Minibinder Variants Against an Antitoxin from Cyanophyceae

The target is an antitoxin from Cyanophyceae, and the sequence may be one domain of it: MNYTTEERRKLAKANFEAAFSHLEDLMDHPEKISSIPDGAIVILPTENEWVNQQNEAIGTQWSKEENRPLYRTNYQPLG
The starting minibinder, which serves as the first baseline: SRRLRIRRARRAARAGLRRVKRKFRAGDLRGAAREFAPFLNAFDAFVRAVSGRPFDRPQMRRNVTQALDDDNQ

Modelled complex:
Amino acid sequence: MNYTTEERRKLAKANFEAAFSHLEDLMDHPEKISSIPDGAIVILPTENEWVNQQNEAIGTQWSKEENRPLYRTNYQPLG
Amino acid sequence: SRRLRIRRARRAARAGLRRVKRKFRAGDLRGAAREFAPFLNAFDAFVRAVSGRPFDRPQMRRNVTQALDDDNQ
Repeated sequence: MNYTTEERRKLAKANFEAAFSHLEDLMDHPEKISSIPDGAIVILPTENEWVNQQNEAIGTQWSKEENRPLYRTNYQPLG
Repeated sequence: SRRLRIRRARRAARAGLRRVKRKFRAGDLRGAAREFAPFLNAFDAFVRAVSGRPFDRPQMRRNVTQALDDDNQ
């Protein structure tokens, strides 16, 4: 997929923010790491719906091309 | 000891993430992307200390770095 420079910046910014939250959560709760399949393509939800649509499309394609499991992070409370 | 290795690795991973966040908050997305790989190395060491398994999340690494690396090509 080809993106403009502005679109690439938007993707990077939203994905950094989502990664910070996810990785901080894993450092605080390392028991959650075992629920993520090894080698998985991880889809991180962001606050930007267009970014979420791009991440889903890219992640699905990578999962197929690389024969890797696709894991969608779950932000619902677990307990 | 195992507890000391885990605590040391967690501290290193948190420090790495703080460096990435500092660049990000300053608006320096390229700098944040450059710091993200060293941070992920520290995070992988933390995961190995806790679980004995590597942390291999290729999409996460690509999501924050690939979008910015194309300007260097």

Every structure and every binding outcome described here comes from computation; nothing was measured at the bench.

Variant 1. We begin with three changes to the binder: K21L and F24I on helix 1, and L29M on helix 2. In the baseline, K21 packs on the target's F20 and forms a salt bridge with its E24. F24 lies against the target's K13, F16, E17 and F20, while L29 rests on R9. Computed binding goes down by a large margin, so the baseline stays. L21 still reaches F20 but has no charge to offer E24, I24 keeps only F16, and M29 finds no steady partner. A likely reason is the loss of both a charge pair and an aromatic side chain, though the three changes can't be separated.

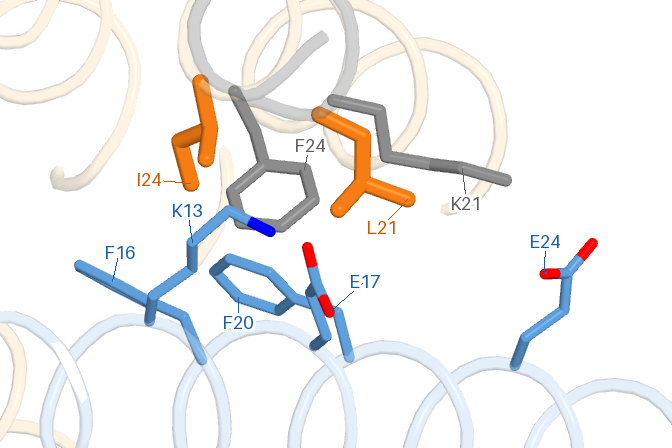
Old side chains in gray and new ones in orange for F24I and K21L, with the target's K13, F16, E17, F20 and E24 in blue. Each close-up shows one of several predicted models, with close polar atoms joined by dashes; the text goes by what most predictions agree on, which may be fewer bonds.

Variant 2. The next changes are R25N on helix 1, S51T on helix 2 and R62Y on helix 3. The binder's R25 and S51 have no steady contact with the target. Its R62 packs on the target's W62 and pairs with the acid E66. This variant comes out ahead in the prediction and becomes the new baseline, carrying N25, T51 and Y62. The pose shifts, and Y62 now packs on the target's H22, L23, V42 and L44, with a hydrogen bond to H22. T51 only grazes I33, and N25 still touches nothing steadily. The tyrosine's broad, partly greasy ring probably suits its new neighbors, but the gain belongs to the set.

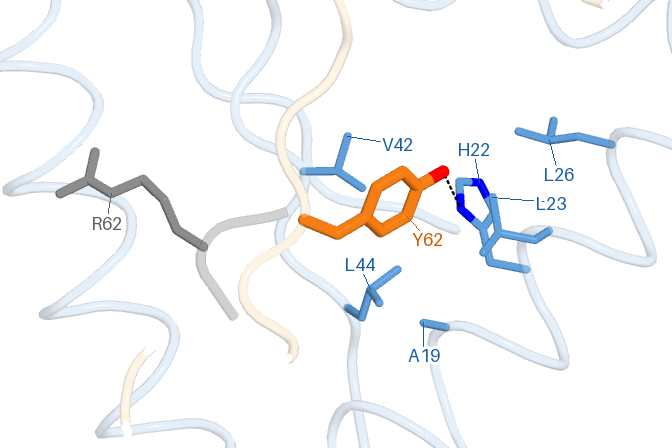
R62Y, with the old binder laid onto the new pose, beside the target's A19, H22, L23, L26, V42 and L44.

Variant 3. Here the changes are F24Q on helix 1 and A67E in the loop after helix 3. F24 sits among the target's K13, F16, E17 and F20, and A67 packs on R8 and L11. The variant falls far behind in the prediction, and the baseline is unchanged. Q24 holds on to F16 and F20 and adds a hydrogen bond to the backbone of K13, while E67 makes only faint contact with Y3, R8 and I58. Perhaps a polar amide is a poor substitute for an aromatic ring beside two phenylalanines, although E67 may share the blame.

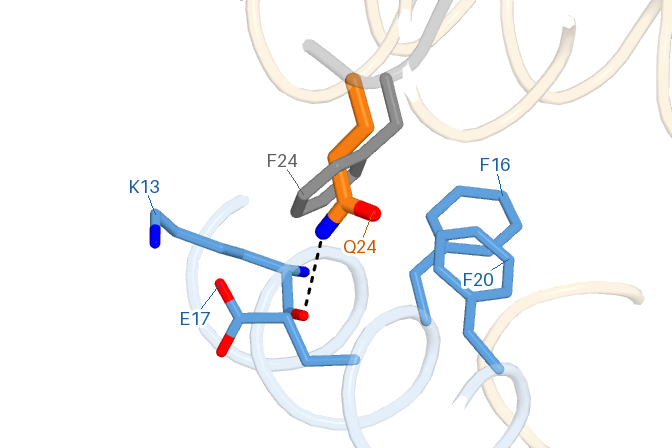
F24Q, drawn with the target's K13, F16, E17 and F20.

Variant 4. This one combines L17Q and K21R on helix 1 with L29F on helix 2. L17 packs on the target's F20, L23 and M27. K21 packs on F20 and pairs with E24, and L29 covers R9. The combination is predicted to impair binding, plainly but not drastically, and it is not carried forward. R21 keeps both of the lysine's contacts, and F29 moves from R9 to K13. Q17 gains a hydrogen bond to E24 but no longer packs on L23 or M27. One plausible cause is that a polar side chain at 17 gives up greasy contact.

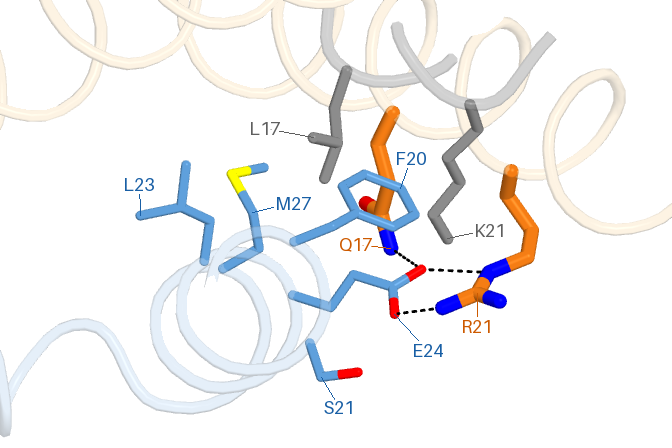
L17Q and K21R, shown with the target's F20, S21, L23, E24 and M27.

Variant 5. Now two changes near the binder's C-terminus, A67L and D70E, both in the loop. A67 packs on the target's R8 and L11, and D70 has only slight contact with R8. Computed binding goes up, and L67 and E70 join the baseline. L67 now packs on R8 and R9, and E70 settles against R8. The larger greasy side chain at 67 may cover more of the target, and an acid near R8 is at least compatible in charge. The two changes arrive together, so neither can claim the improvement.

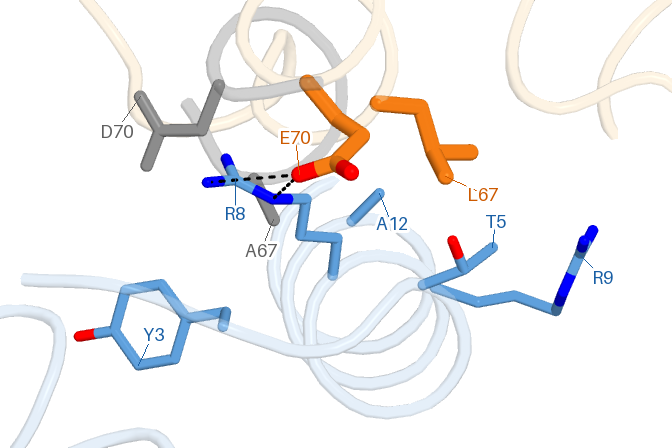
A67L and D70E, with the old binder laid onto the new pose, near the target's Y3, T5, R8, R9 and A12.

Variant 6. The changes are R22E on helix 1, Y62R on helix 3 and E70D in the loop, the last two restoring the starting residues. R22 has no steady contact. Y62 packs on the target's A19, L23, V42 and L44 and hydrogen-bonds to H22, while E70 packs on R8. The variant lands far behind in the prediction, and the baseline holds. R62 again packs on the target's W62 and pairs with E66, D70 loses its steady contact, and E22 touches nothing. The contacts alone don't settle which change is responsible.

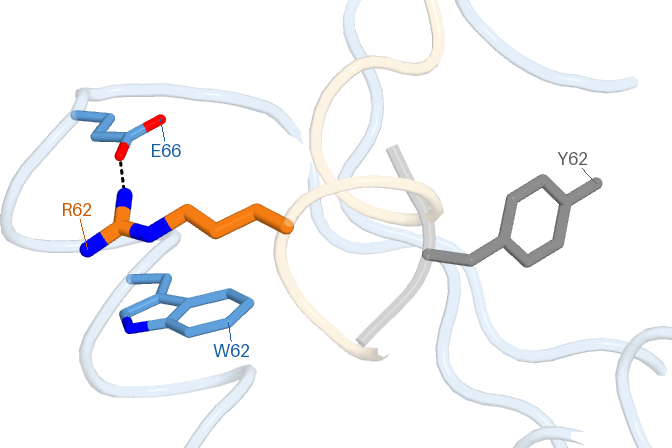
Y62R, with the old binder laid onto the new pose, beside the target's W62 and E66.

Variant 7. Consider R14P on helix 1 with L29Q and F39H on helix 2. R14 packs on the target's M27 and forms a salt bridge with D28; L29 packs on R9, and F39 on L23. Computed binding drops sharply, and the baseline remains. None of the three new side chains is placed with confidence, so no new contacts can be read. Proline is a known helix breaker, which may be part of the trouble at 14, but the other two changes could contribute as well.

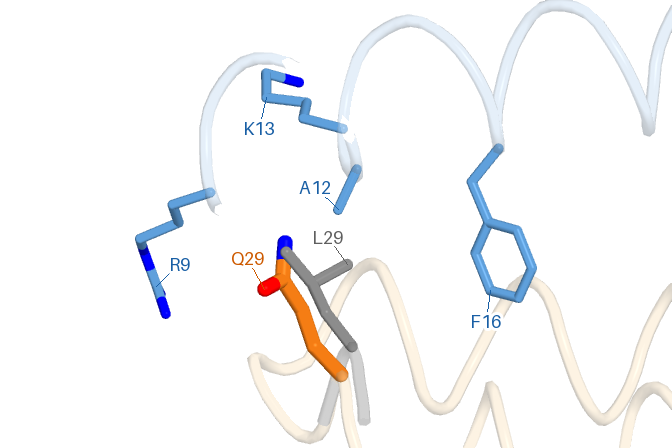
L29Q, with the target's R9, A12, K13 and F16.

Variant 8. Two helix 2 changes come next, L29M and F43Q. L29 packs on the target's R9, and F43 reaches L23, L26 and M27. The pair is predicted to impair binding to a plain degree, and the baseline is kept. M29 touches more than leucine did, packing on R9, A12 and K13. Q43 retains only L23. The likelier weak point is the polar residue at 43, which replaces an aromatic one among greasy target side chains.

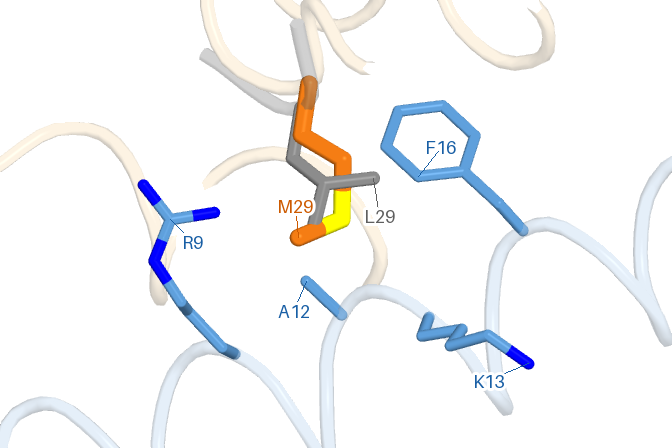
L29M, with the target's R9, A12, K13 and F16 in view.

Variant 9. Position 29 changes again, this time as L29A, alongside T51Q on the same helix. L29 packs on the target's R9, and T51 lightly brushes I33. The variant comes out far behind in the prediction, leaving the baseline as it was. A29 has no steady contact, and Q51 brushes I33 much as threonine did. Alanine is probably too short to cover this spot, though Q51 can't be cleared.

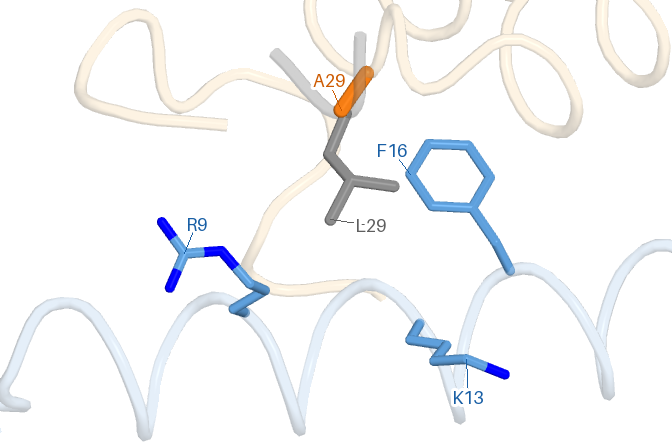
L29A, with the target's R9, K13 and F16.

Variant 10. On helix 1, the changes are L17I and F24G. L17 packs on the target's F20, L23, E24 and M27; F24 packs on K13, F16, E17 and F20. Computed binding goes down steeply, and the baseline is retained. I17 keeps everything except L23, whereas G24 contacts nothing steadily. Glycine has no side chain to fill the space the phenylalanine occupied, which is the simplest explanation, if not a proven one.

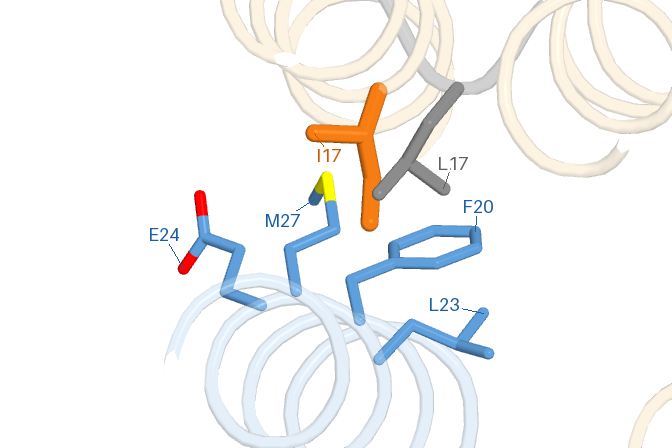
L17I, with the target's F20, L23, E24 and M27.

Variant 11. The changes are F36V on helix 2 and V64A on helix 3. F36 packs on the target's F16 and L23, and V64 on N15 and F16. The result is again far behind in the prediction, and the baseline stands. The pose shifts, and both V36 and A64 now make only marginal contact with F16. Two smaller side chains facing the same phenylalanine probably leave it poorly covered.

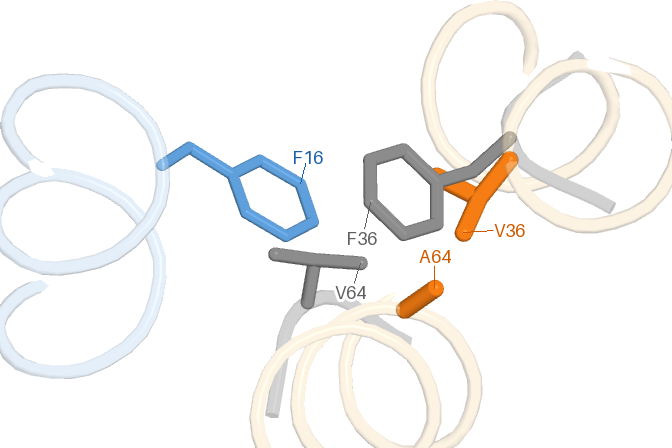
V64A and F36V around the target's F16, with the old binder laid onto the new pose.

Variant 12. R57K and Y62R on helix 3 join E70D in the loop. R57 has no steady contact. Y62 packs on the target's A19, L23, V42 and L44 and hydrogen-bonds to H22, and E70 packs on R8. This variant is predicted to improve binding, and K57, R62 and D70 enter the baseline. The pose shifts: R62 packs on the target's W62 and pairs with E66, despite the like-charged R68 nearby. Elsewhere, the binder's D56 gains a salt bridge with R68. Opposite charges may help here, but variant 6 had the same R62 contacts and fared badly. The difference must involve R22E, R57K or their setting, and the contacts don't say how.

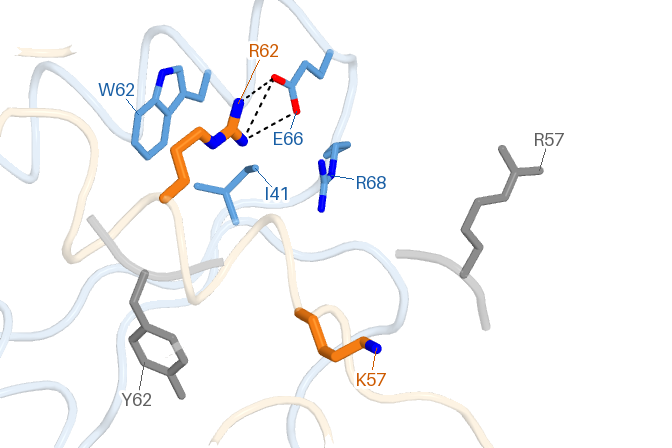
Y62R and R57K, with the old binder laid onto the new pose, near the target's I41, W62, E66 and R68.

Variant 13. Three larger or greasier residues are tried: F36W and V50F on helix 2, and Q59L on helix 3. F36 packs on the target's F16 and L23, V50 on P30, and Q59 on I41 and V42. The variant finishes behind in the prediction by a plain margin, so the baseline is untouched. W36 keeps both contacts, F50 adds E31, and L59 trades I41 for L23 and L44. Meanwhile the binder's R62 loses its salt bridge with E66, a possible cost that the added packing doesn't repay.

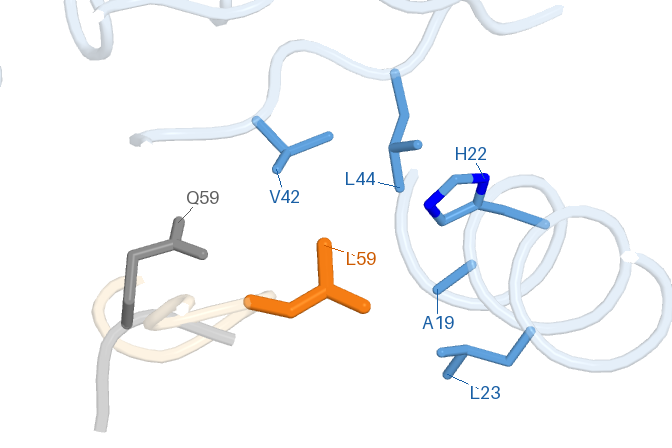
Q59L, with the old binder laid onto the new pose, beside the target's A19, H22, L23, V42 and L44.

Variant 14. The changes are L17Y on helix 1, L29I on helix 2 and D70E in the loop. L17 packs on the target's F20 and E24, L29 on R9 and F16, and D70 barely meets R8. Computed binding falls heavily, and the baseline persists. Y17 adds M27 and a hydrogen bond to E24, and E70 forms a salt bridge with R8. However, I29 has no steady contact, and K21 loses its salt bridge with E24. That lost charge pair may matter, but the changes can't be untangled.

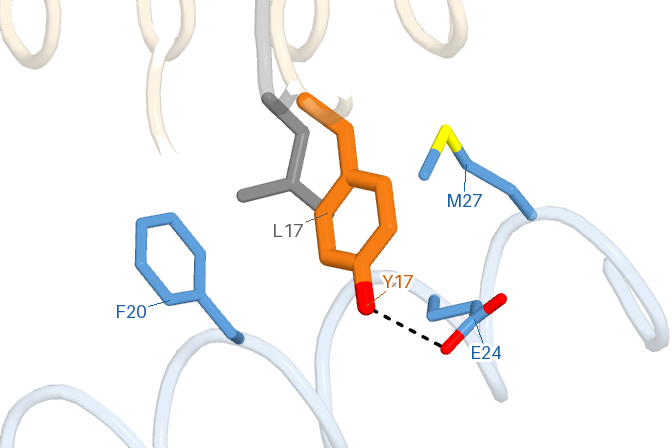
L17Y, with the target's F20, E24 and M27.

Variant 15. L17Q on helix 1 returns with F36L on helix 2 and D70E in the loop. L17 packs on the target's F20 and E24, F36 on F16 and L23, and D70 has slight contact with R8. The prediction puts this variant far behind, and the baseline carries on. Q17 packs on F20 and M27 and hydrogen-bonds to the backbone of F20. L36 merely skims F20, and E70 finds no steady contact. Losing the aromatic ring at 36 is a reasonable suspect.

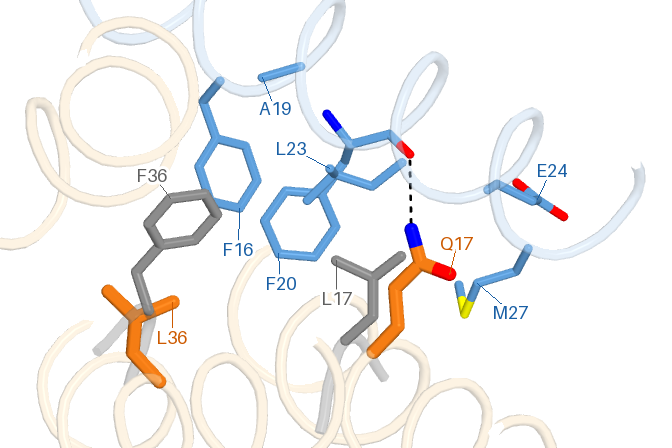
L17Q and F36L, with the target's F16, A19, F20, L23, E24 and M27.

Variant 16. This time the changes are L17M on helix 1 and A33Y and F36V on helix 2. L17 packs on the target's F20 and E24, F36 on F16 and L23, and A33 makes faint contact with F16. Binding is predicted to be strongly impaired, and the baseline does not move. M17 reaches F20, L23, E24 and M27, but Y33 and V36 have no steady contact. The wider reach at 17 evidently doesn't make up for the rest, perhaps because valine is too small at 36.

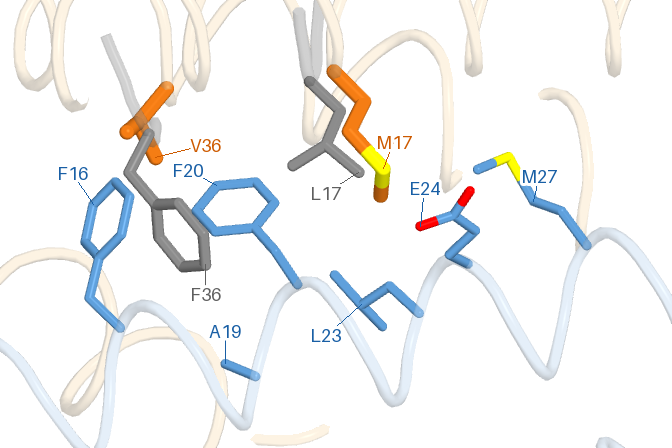
L17M and F36V, with the target's F16, A19, F20, L23, E24 and M27.

Variant 17. F46Y on helix 2 is paired with D69Q in the loop. F46 packs on the target's M27 and P30, and D69 has no steady contact. Computed binding goes down by a large step, and the baseline is kept. Y46 holds both packing contacts and adds a hydrogen bond to the backbone of M27, while Q69 still touches nothing. Contacts at the changed positions therefore don't explain the drop; elsewhere, F36 loses F16 and T51 loses I33.

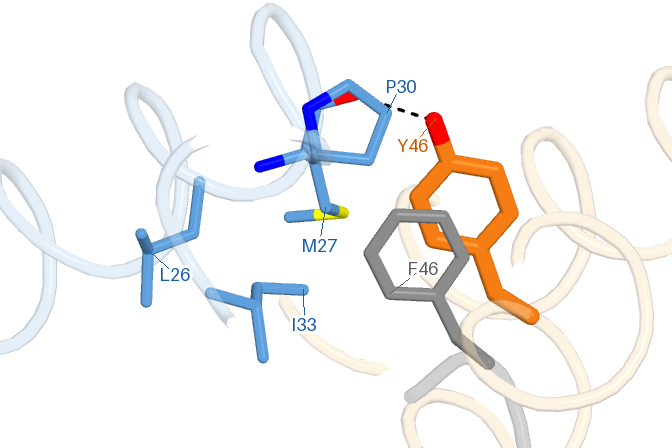
F46Y, with the target's L26, M27, P30 and I33.

Variant 18. The changes are L17A on helix 1 with L29Q and T51E on helix 2. L17 packs on the target's F20 and E24, L29 on R9 and F16, and T51 on I33. The variant trails far behind in the prediction, and the baseline survives. A17 keeps only F20, Q29 barely meets A12, and E51 still packs on I33. Alanine's small size probably costs contact at 17, with the polar residue at 29 a second candidate.

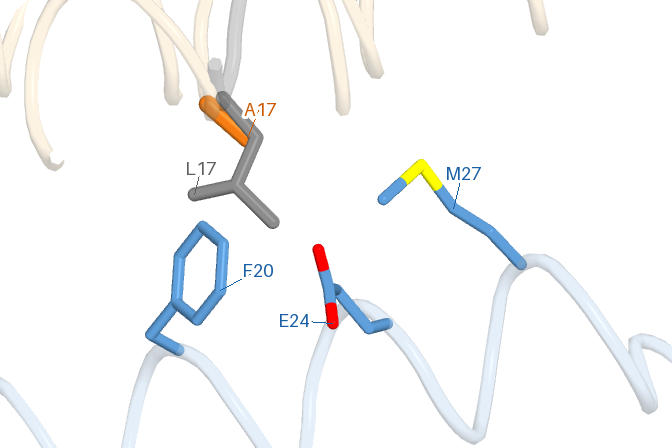
L17A, with the target's F20, E24 and M27.

Variant 19. Finally, R14V on helix 1, A32W on helix 2 and V64A on helix 3. R14 packs on the target's M27 and pairs with D28, while A32 and V64 both pack on F16. Computed binding is sharply reduced, and the baseline is again unchanged. The pose shifts; V14 keeps M27, W32 keeps F16, and A64 has no steady contact. Uncharged valine can't pair with D28, a likely part of the loss, though not necessarily all of it.

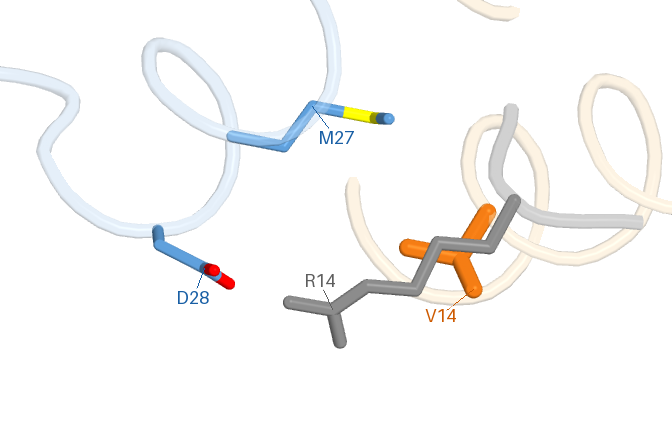
R14V, with the target's M27 and D28.

The overall best is therefore variant 12, predicted to bind far better than the starting design. Compared with the start, it carries R25N, S51T, R57K and A67L; positions 62 and 70 are back to their original residues. Its sequence: SRRLRIRRARRAARAGLRRVKRKFNAGDLRGAAREFAPFLNAFDAFVRAVTGRPFDKPQMRRNVTQLLDDDNQ

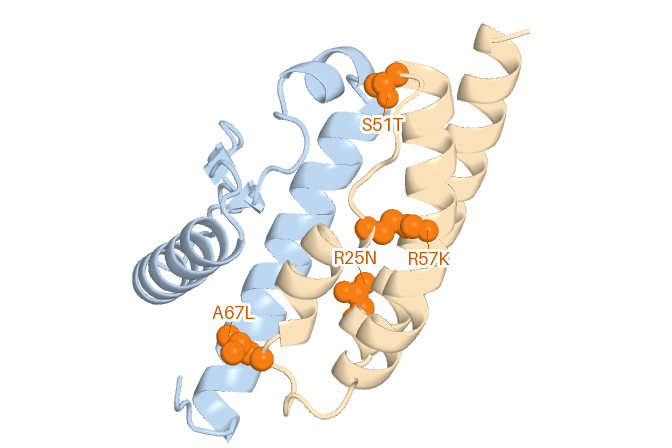
The whole final complex, with the target in pale blue, the binder in pale orange, and side chains that differ from the start as orange spheres.

So what does this target want from a binder? The predictions favor a greasy, largely aromatic face against the target's F16, F20, L23 and M27. The binder's F24, F36, F39, F43 and F46 carry much of it, with L17, L29 and V64 filling in around them. No replacement tried at these positions came out ahead, and smaller or polar ones often lost contact. Even tyrosine at 46 and tryptophan at 36, which kept their packing, sat in variants that fell behind. Every variant combined changes, so these are patterns, not verdicts on single residues.

Around that face, the predictions favor matched charges: the binder's R14 with the target's D28, K21 with E24, R62 with E66, and the acid D56 with R68. Arginine at 21 kept its contacts, so its place in a losing variant doesn't condemn it. Position 62 is less clear, since both tyrosine and arginine appear in variants that came out ahead. At 67, leucine looks promising against the target's Y3, R8 and L11, while the acid tried there made only faint contact. The things to avoid are shrinking the aromatic face, placing polar groups within it, removing a paired charge, and putting proline in helix 1.